# An antibody Fv against an Archaeoglobaceae thioredoxin domain protein

The target was a thioredoxin domain protein from Archaeoglobaceae.

Target sequence: MIKAIVFTSDSCPYCRIFEKIVLNELKRKFPIEFEVVNISKNPDLAEKFNIEIVPTLILVKDGKVIGGFMGFSDLKTAEAAIKKQLKANCYGKCP

Starting Fv: VH: EVQLVESGGGLVQPGGSLRLSCAASGFTFSDYYMHWVRQAPGKGLEWVAGIRPYSGRTYYADSVKGRFTISADTSKNTAYLQMNSLRAEDTAVYYCARYSLEAMKSDLYWGQGTLVTVSS VL: DIQMTQSPSSLSASVGDRVTITCRASQDIIMMVAWYQQKPGKAPKLLISWTNKLQSGVPSRFSGSGSGTDFTLTISSLQPEDFATYYCQQIRGYPYTFGQGTKVEIK

In silico complex, binder last:
Amino acid sequence: MIKAIVFTSDSCPYCRIFEKIVLNELKRKFPIEFEVVNISKNPDLAEKFNIEIVPTLILVKDGKVIGGFMGFSDLKTAEAAIKKQLKANCYGKCP
Amino acid sequence: EVQLVESGGGLVQPGGSLRLSCAASGFTFSDYYMHWVRQAPGKGLEWVAGIRPYSGRTYYADSVKGRFTISADTSKNTAYLQMNSLRAEDTAVYYCARYSLEAMKSDLYWGQGTLVTVSS
Amino acid sequence: DIQMTQSPSSLSASVGDRVTITCRASQDIIMMVAWYQQKPGKAPKLLISWTNKLQSGVPSRFSGSGSGTDFTLTISSLQPEDFATYYCQQIRGYPYTFGQGTKVEIK
């Protein structure tokens, strides 16, 4: 099963824009779980996945990072990236 | 305004110790990466050590691992580099630097450096 | 560790020339590269972060491009004050390695 993890922080105005403009639409479009992690409050999880920059979205399958993107992108670019990565990793085998 | 001021450099014998300081102002210290970078005379830039924001976990280049310790005192807005078992090849100008977590708007500030000379 | 291979190691060019310096990362660093200029006896100066984000006060003749593993710094019309050594640095992950530098000499 593929899950999205989105990393943000308290000191990131760009993250607030990403959440409102991009993340909400991705949640509506893609039938996968989305987990939002604030690295100001959970730095160990960010370190586990080697997250250096916020906002960052990663796609995880069976505990393994299979894709994602860093930084703010427009919605079309983000949708295209996730769609491509889901297709590449779920052909005939997605839950 | 953001400022980084390195201090504590000087002449030291091989095998000796020295502690560098990086006094910072104009930002919330724990929200940023803090790094040390050095440059030996006539050589290129070498990343030495860093502290991650929030967790405070430290990382080192292989060339200094076990001999150098980076630390921070957030109450003083100051980062430190404790250098032990110094060798001639550690002779360099040492810079501290601040790096932001925020994508595409990363602010990177450097100090002016402090010279460390390791010589008999 | 991510290795940064910078080329050329040195070059000579005339005022007005277009100069291109390249860096190749041993692993995908997305767009997480910074470029520095260093003049003799001076501290390094940040020119560009995040591949192509020009720092305040840096002349517009400097630009950066690339993604993934291949990155370039371009000086569109070389000026006498651009005599310096240039470094790339990956900022993707520890250790935050630098390229070995490119010395630019002006006739």

All structures and binding outcomes here were computed, and none was checked by experiment.

## CDR-H2 and the acidic patch

Round 1 tried H:R52W (H: and L: mark the antibody's heavy and light chains, each numbered sequentially; target residues have no prefix). The arginine had formed a salt bridge with target E52 and a hydrogen bond to the backbone of I51.

Predicted binding was far weaker, and the antibody could no longer be placed reliably on the target. Tryptophan probably cost a useful positive charge while adding a ring too bulky for the site. The starting design was kept.

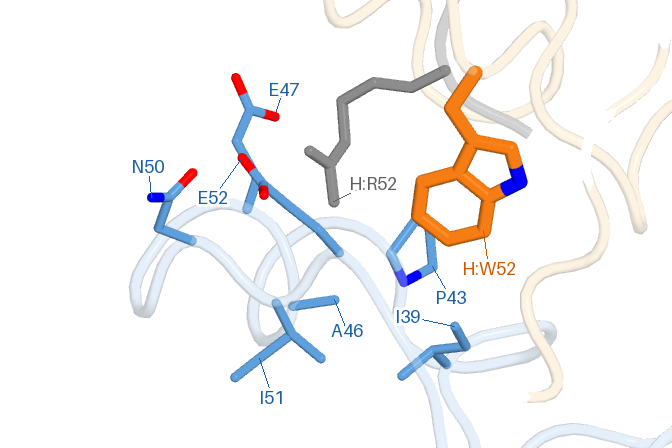
H:R52W among target E47, N50, I51 and E52, with the old side chain in gray, the new one in orange and target residues in blue. Only one of the repeated predictions is pictured each time, with dashes for its possible hydrogen bonds; the text follows the consensus of the predictions, so the two can differ.

Round 2 combined H:R52K/H:D107G. The first substitution replaced the same arginine beside I51 and E52, and the second removed a CDR-H3 aspartate that had no lasting contact with the target.

The modelled interaction got stronger, and both were carried forward. H:K52 lacked the hydrogen bond to I51, but it lay against E47 and formed salt bridges with both E47 and E52. In CDR-H1, H:S30 and H:D31 gained contacts with S40 and S11, respectively. Lysine may have suited the space between the two glutamates, and losing an aspartate may have helped near an acidic surface, but their contributions could not be separated.

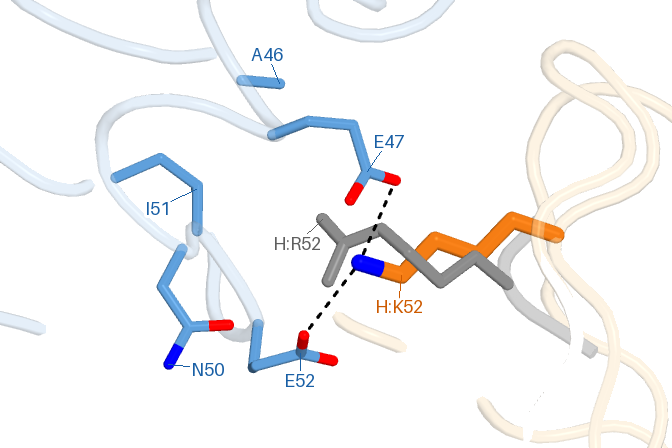
H:R52K with target E47, N50, I51 and E52.

## CDR-H3 and CDR-L3 around target E52

Round 3 made H:Y99W in CDR-H3, where the tyrosine only grazed E52 and I53.

This was predicted to destabilize the complex severely, and it was dropped. Tryptophan merely brushed E52, while hydrogen bonds from H:S30 to S40 and from H:D31 to the S11 backbone disappeared. The larger ring may have shifted the neighboring loops, although these changes hardly explained so large a loss.

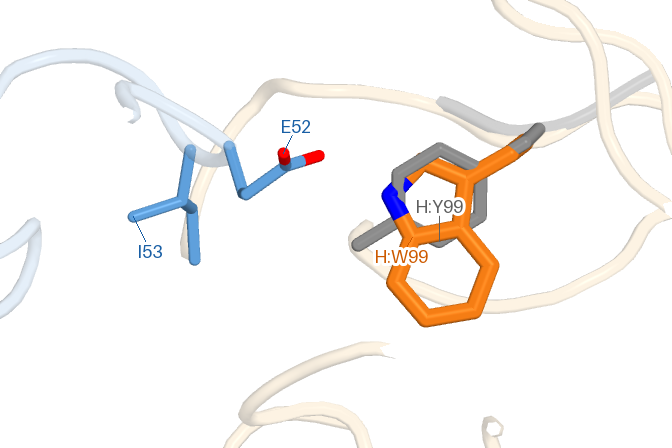
H:Y99W beside target E52 and I53.

Round 4 introduced L:Y96W in CDR-L3, replacing a tyrosine that hydrogen-bonded to E52.

Predicted binding stayed about the same, and the tyrosine was retained. Tryptophan scarcely reached E52, but nearby L:Y94 now rested against that glutamate and hydrogen-bonded to it. One tyrosine apparently stood in for the other.

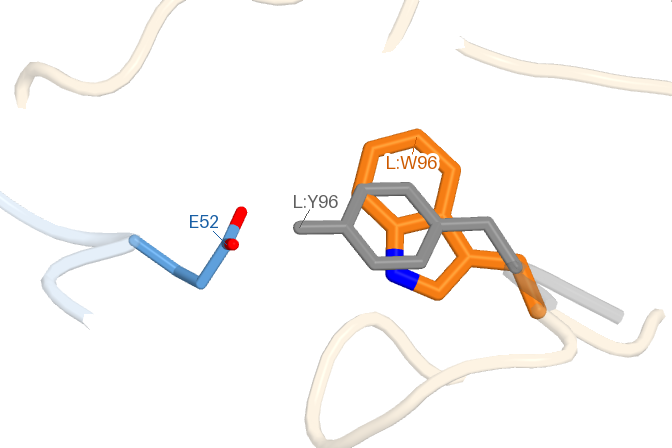
L:Y96W beside target E52.

Round 5 tested H:Y99N, putting a small amide in place of the ring that skimmed E52 and I53.

The modelled interaction got weaker, so the best design so far stood. Asparagine made no consistent contact with the target. H:Y33 and H:L101 picked up contacts with E52 and I39, respectively, but CDR-H1 lost part of its hold on S11 and S40. The short, neutral side chain probably left space unfilled and offered E52 nothing in return.

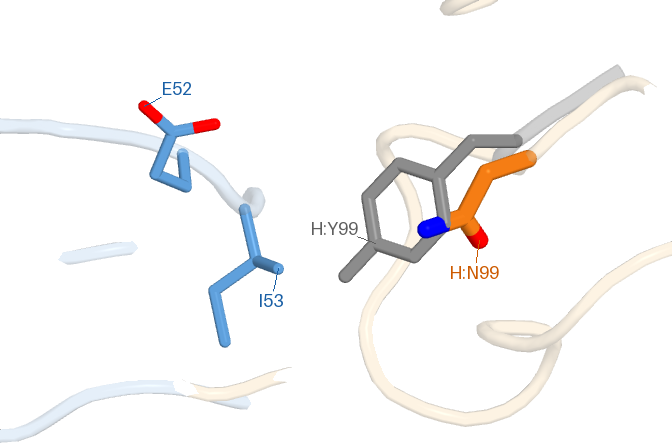
H:Y99N with target E52 and I53.

Round 6 replaced the same tyrosine, with its faint contacts to E52 and I53, through H:Y99R.

Predicted binding was stronger, and this became the best design so far. Arginine donated a hydrogen bond to the E52 backbone, and H:L101 regained contact with I39. Some contacts went, including that of H:Y32 with S11 and the hydrogen bond from L:Y96 to E52. A long, flexible, positive side chain seemed able to reach and complement an acidic spot that tyrosine, tryptophan and asparagine had not engaged.

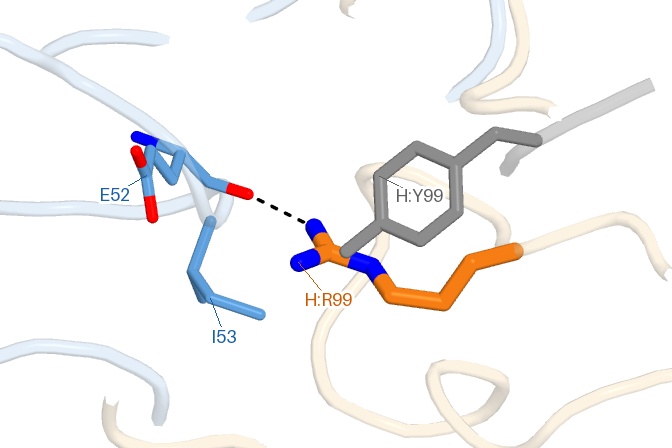
H:Y99R with target E52 and I53.

## The flanks at target P43 and M70

Round 7 paired H:Y54E/L:W50Y. In CDR-H2, H:Y54 had lain across I39, S40 and P43 and hydrogen-bonded to S40. In CDR-L2, L:W50 had covered I53, M70 and G71.

Together they were predicted to destabilize the complex, and neither was kept. H:E54 found no steady partner, and H:K52 lost its salt bridge with E47. L:Y50 left I53 but sat against M70, G71 and F72, hydrogen-bonding to the backbones of M70 and F72. The glutamate was the likelier cause, since it removed aromatic packing and brought negative charge near an acidic patch, but neither substitution was tested alone.

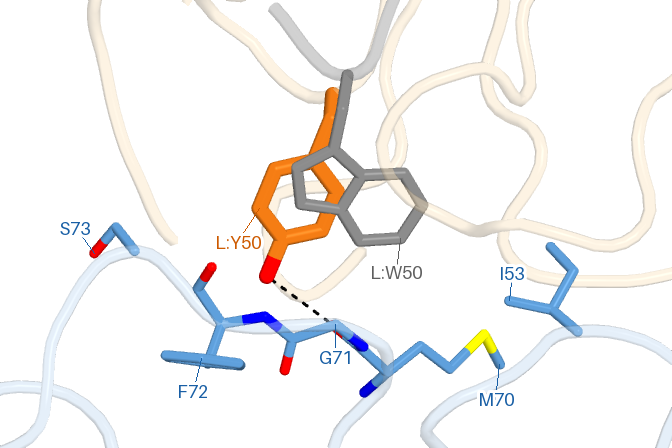
L:W50Y with target I53, M70, G71 and F72.

## CDR-H3 along target V54

Round 8 made H:L101P. The leucine side chain had touched I39 and E52, while its backbone hydrogen-bonded to the backbone of V54.

The substitution was predicted to stabilize the complex and joined the best design so far. Proline preserved the backbone bond and nestled against V54. Elsewhere, contacts returned between H:Y32 and S11, H:Y33 and the E52 backbone, and H:K52 and E47. Proline has no backbone NH, but its carbonyl can still accept a hydrogen bond, and its compact ring may have let the loop settle more closely.

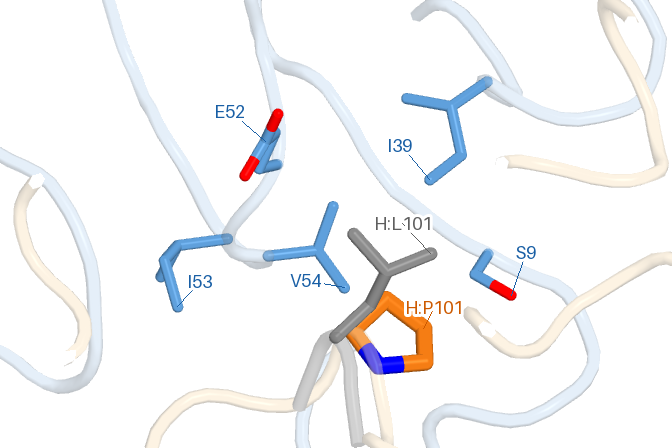
H:L101P with target I39, E52, I53 and V54.

Round 9 followed with H:P101A, removing the ring that lay against V54 next to the backbone hydrogen bond.

The modelled interaction was essentially unchanged, and proline stayed. Alanine gave up the packing but maintained the hydrogen bond. This suggested that small size and backbone pairing mattered more here than proline's rigidity.

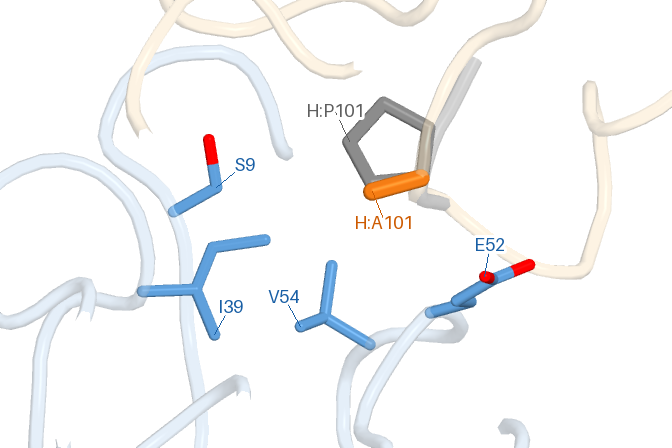
H:P101A with target S9, I39, E52 and V54.

## The arginines facing target E52 and E47

Round 10 tried H:R99H. In the best design so far, this arginine made a salt bridge with E52 as well as the hydrogen bond to its backbone.

Predicted binding was weaker, and arginine was retained. Histidine held no steady contact with the target, while H:K52 stopped packing against E52 and L:W50 against M70. Being shorter and mostly uncharged at neutral pH, histidine probably supplied neither the reach nor the charge of arginine.

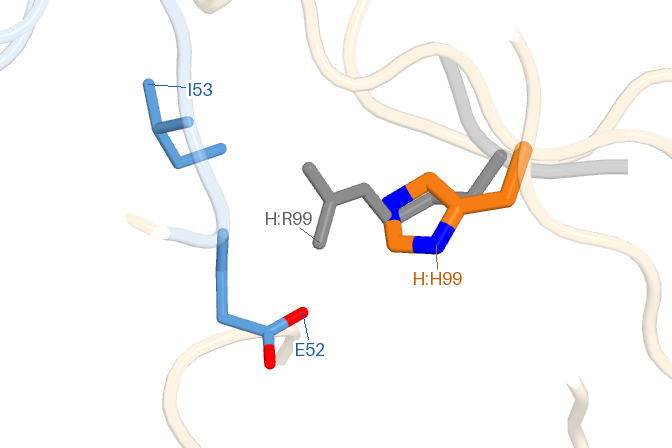
H:R99H beside target E52 and I53.

Round 11 made H:R57K in CDR-H2, where arginine leaned on E47 and formed a salt bridge with it.

There was little change in predicted binding, and the substitution was not adopted. Lysine only just reached E47, but H:S55 gained a hydrogen bond to it. With H:K52 also serving that glutamate, the salt bridge from H:R57 appeared dispensable.

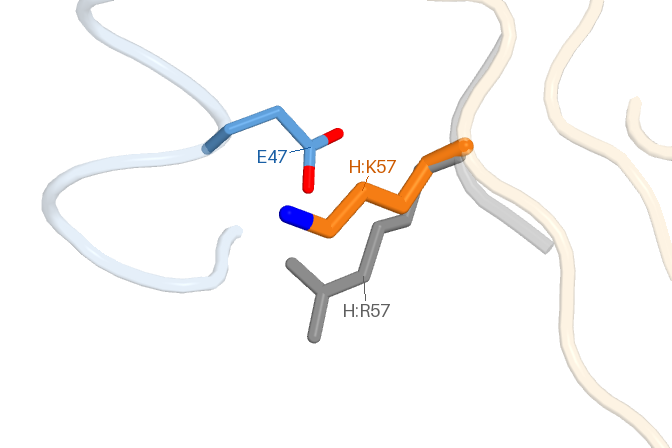
H:R57K beside target E47.

## CDR-H1 at target S11

Round 12 introduced H:Y32D, replacing a tyrosine that rested on S11.

The modelled interaction got weaker, and the tyrosine stayed. Aspartate did not engage the target. H:D31 gained a hydrogen bond to S9 but lost its packing with S11, and H:Y33 and H:K52 lost contacts at the acidic patch. Because round 6 had tolerated losing the contact between H:Y32 and S11, the cost may have come from the ring's role in supporting the loop, or from added negative charge beside H:D31.

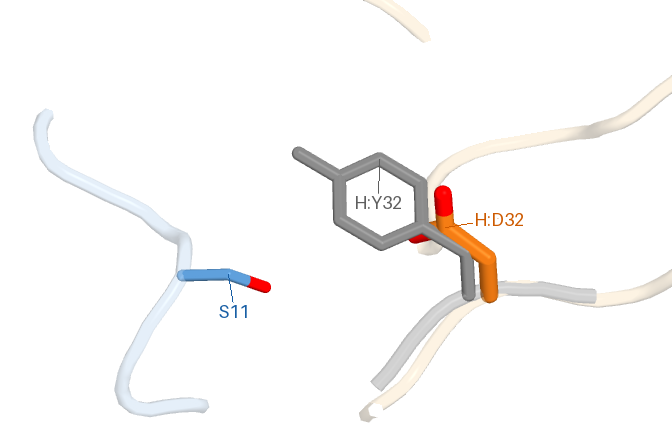
H:Y32D beside target S11.

## The loops surrounding target E52 to V54

Round 13 restored the starting residue with H:R99Y, removing the arginine that bound both the side chain and the backbone of E52.

The reversal was predicted to destabilize the complex and was discarded. Tyrosine again only skimmed E52 and I53, and new hydrogen bonds from H:D31 and H:K52 to the target backbone evidently did not compensate. Arginine was thus preferred over tyrosine with either leucine or proline at H:101, probably for its direct hold on E52.

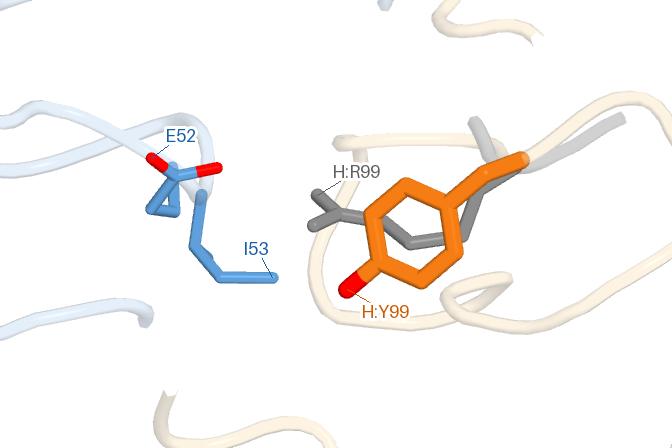
H:R99Y with target E52 and I53.

Round 14 combined H:P101L/L:Y94M. Proline had packed against V54 and paired with its backbone, while L:Y94 in CDR-L3 had touched and hydrogen-bonded to E52.

Predicted binding came out weaker, and both were set aside. Leucine retained only the backbone bond, methionine made just a glancing contact with E52, and H:K52 lost its salt bridge to that glutamate. Round 8 had already favored proline over leucine, so the loss could not be pinned on methionine, though removing the tyrosine hydroxyl may have loosened the network around E52.

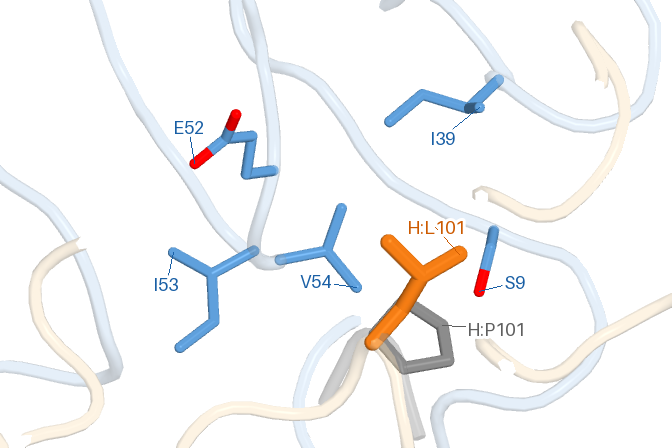
H:P101L with target I39, E52, I53 and V54.

Round 15 tested H:Y59N in CDR-H2, where the tyrosine lightly brushed E47, N50 and E52.

The modelled interaction held about level, leaving the best design so far in place. Asparagine had no regular contact with the target, and the contacts of H:K52 and H:P101 shifted modestly. This peripheral tyrosine seemed to contribute little.

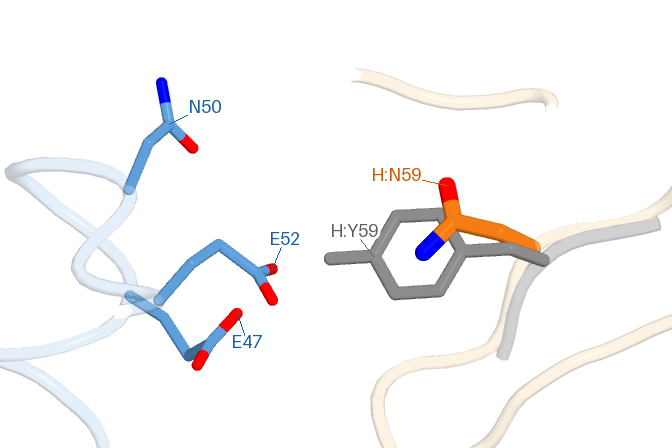
H:Y59N with target E47, N50 and E52.

## The whole interface

The best design overall came from round 8 and carried H:R52K/H:Y99R/H:L101P/H:D107G. Its predicted binding was far stronger than that of the starting Fv, and its interface was modelled with confidence.

Final Fv: VH: EVQLVESGGGLVQPGGSLRLSCAASGFTFSDYYMHWVRQAPGKGLEWVAGIKPYSGRTYYADSVKGRFTISADTSKNTAYLQMNSLRAEDTAVYYCARRSPEAMKSGLYWGQGTLVTVSS VL: DIQMTQSPSSLSASVGDRVTITCRASQDIIMMVAWYQQKPGKAPKLLISWTNKLQSGVPSRFSGSGSGTDFTLTISSLQPEDFATYYCQQIRGYPYTFGQGTKVEIK

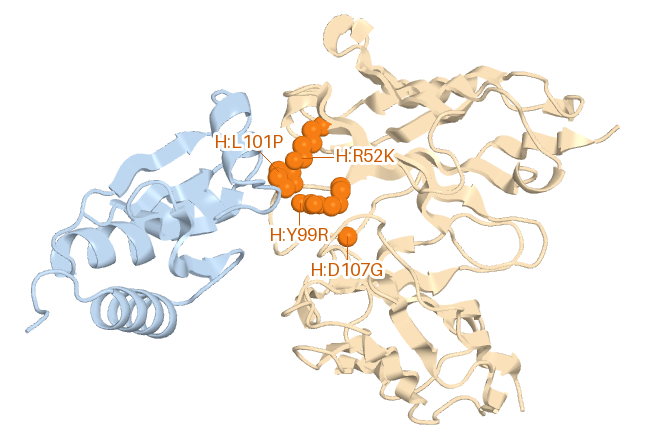
The final complex, with the target in pale blue, the binder in pale orange and side chains that differ from the start as orange spheres.

The predictions favored flexible positive side chains at the target's acidic patch: lysine at H:52, bridging E47 and E52, and arginine at H:99, holding the side chain and backbone of E52. H:Y33 and L:Y94 added hydrogen bonds to that residue. At H:101 they favored a compact proline or alanine, whose backbone paired with V54 alongside that of H:A103.

Around this core, the best model kept aromatic packing from H:Y32 on S11, H:Y54 on I39, S40 and P43, and L:W50 on I53 and M70. H:E102 and H:M104 contacted Y14 but were never varied. H:57, H:59 and L:96 each tolerated the one alternative tried.

The predictions argued most strongly against tryptophan at H:52 or H:99. They also disfavored tyrosine, asparagine or histidine at H:99, leucine at H:101, and an acidic replacement for the tyrosine at H:32 or, less certainly, at H:54.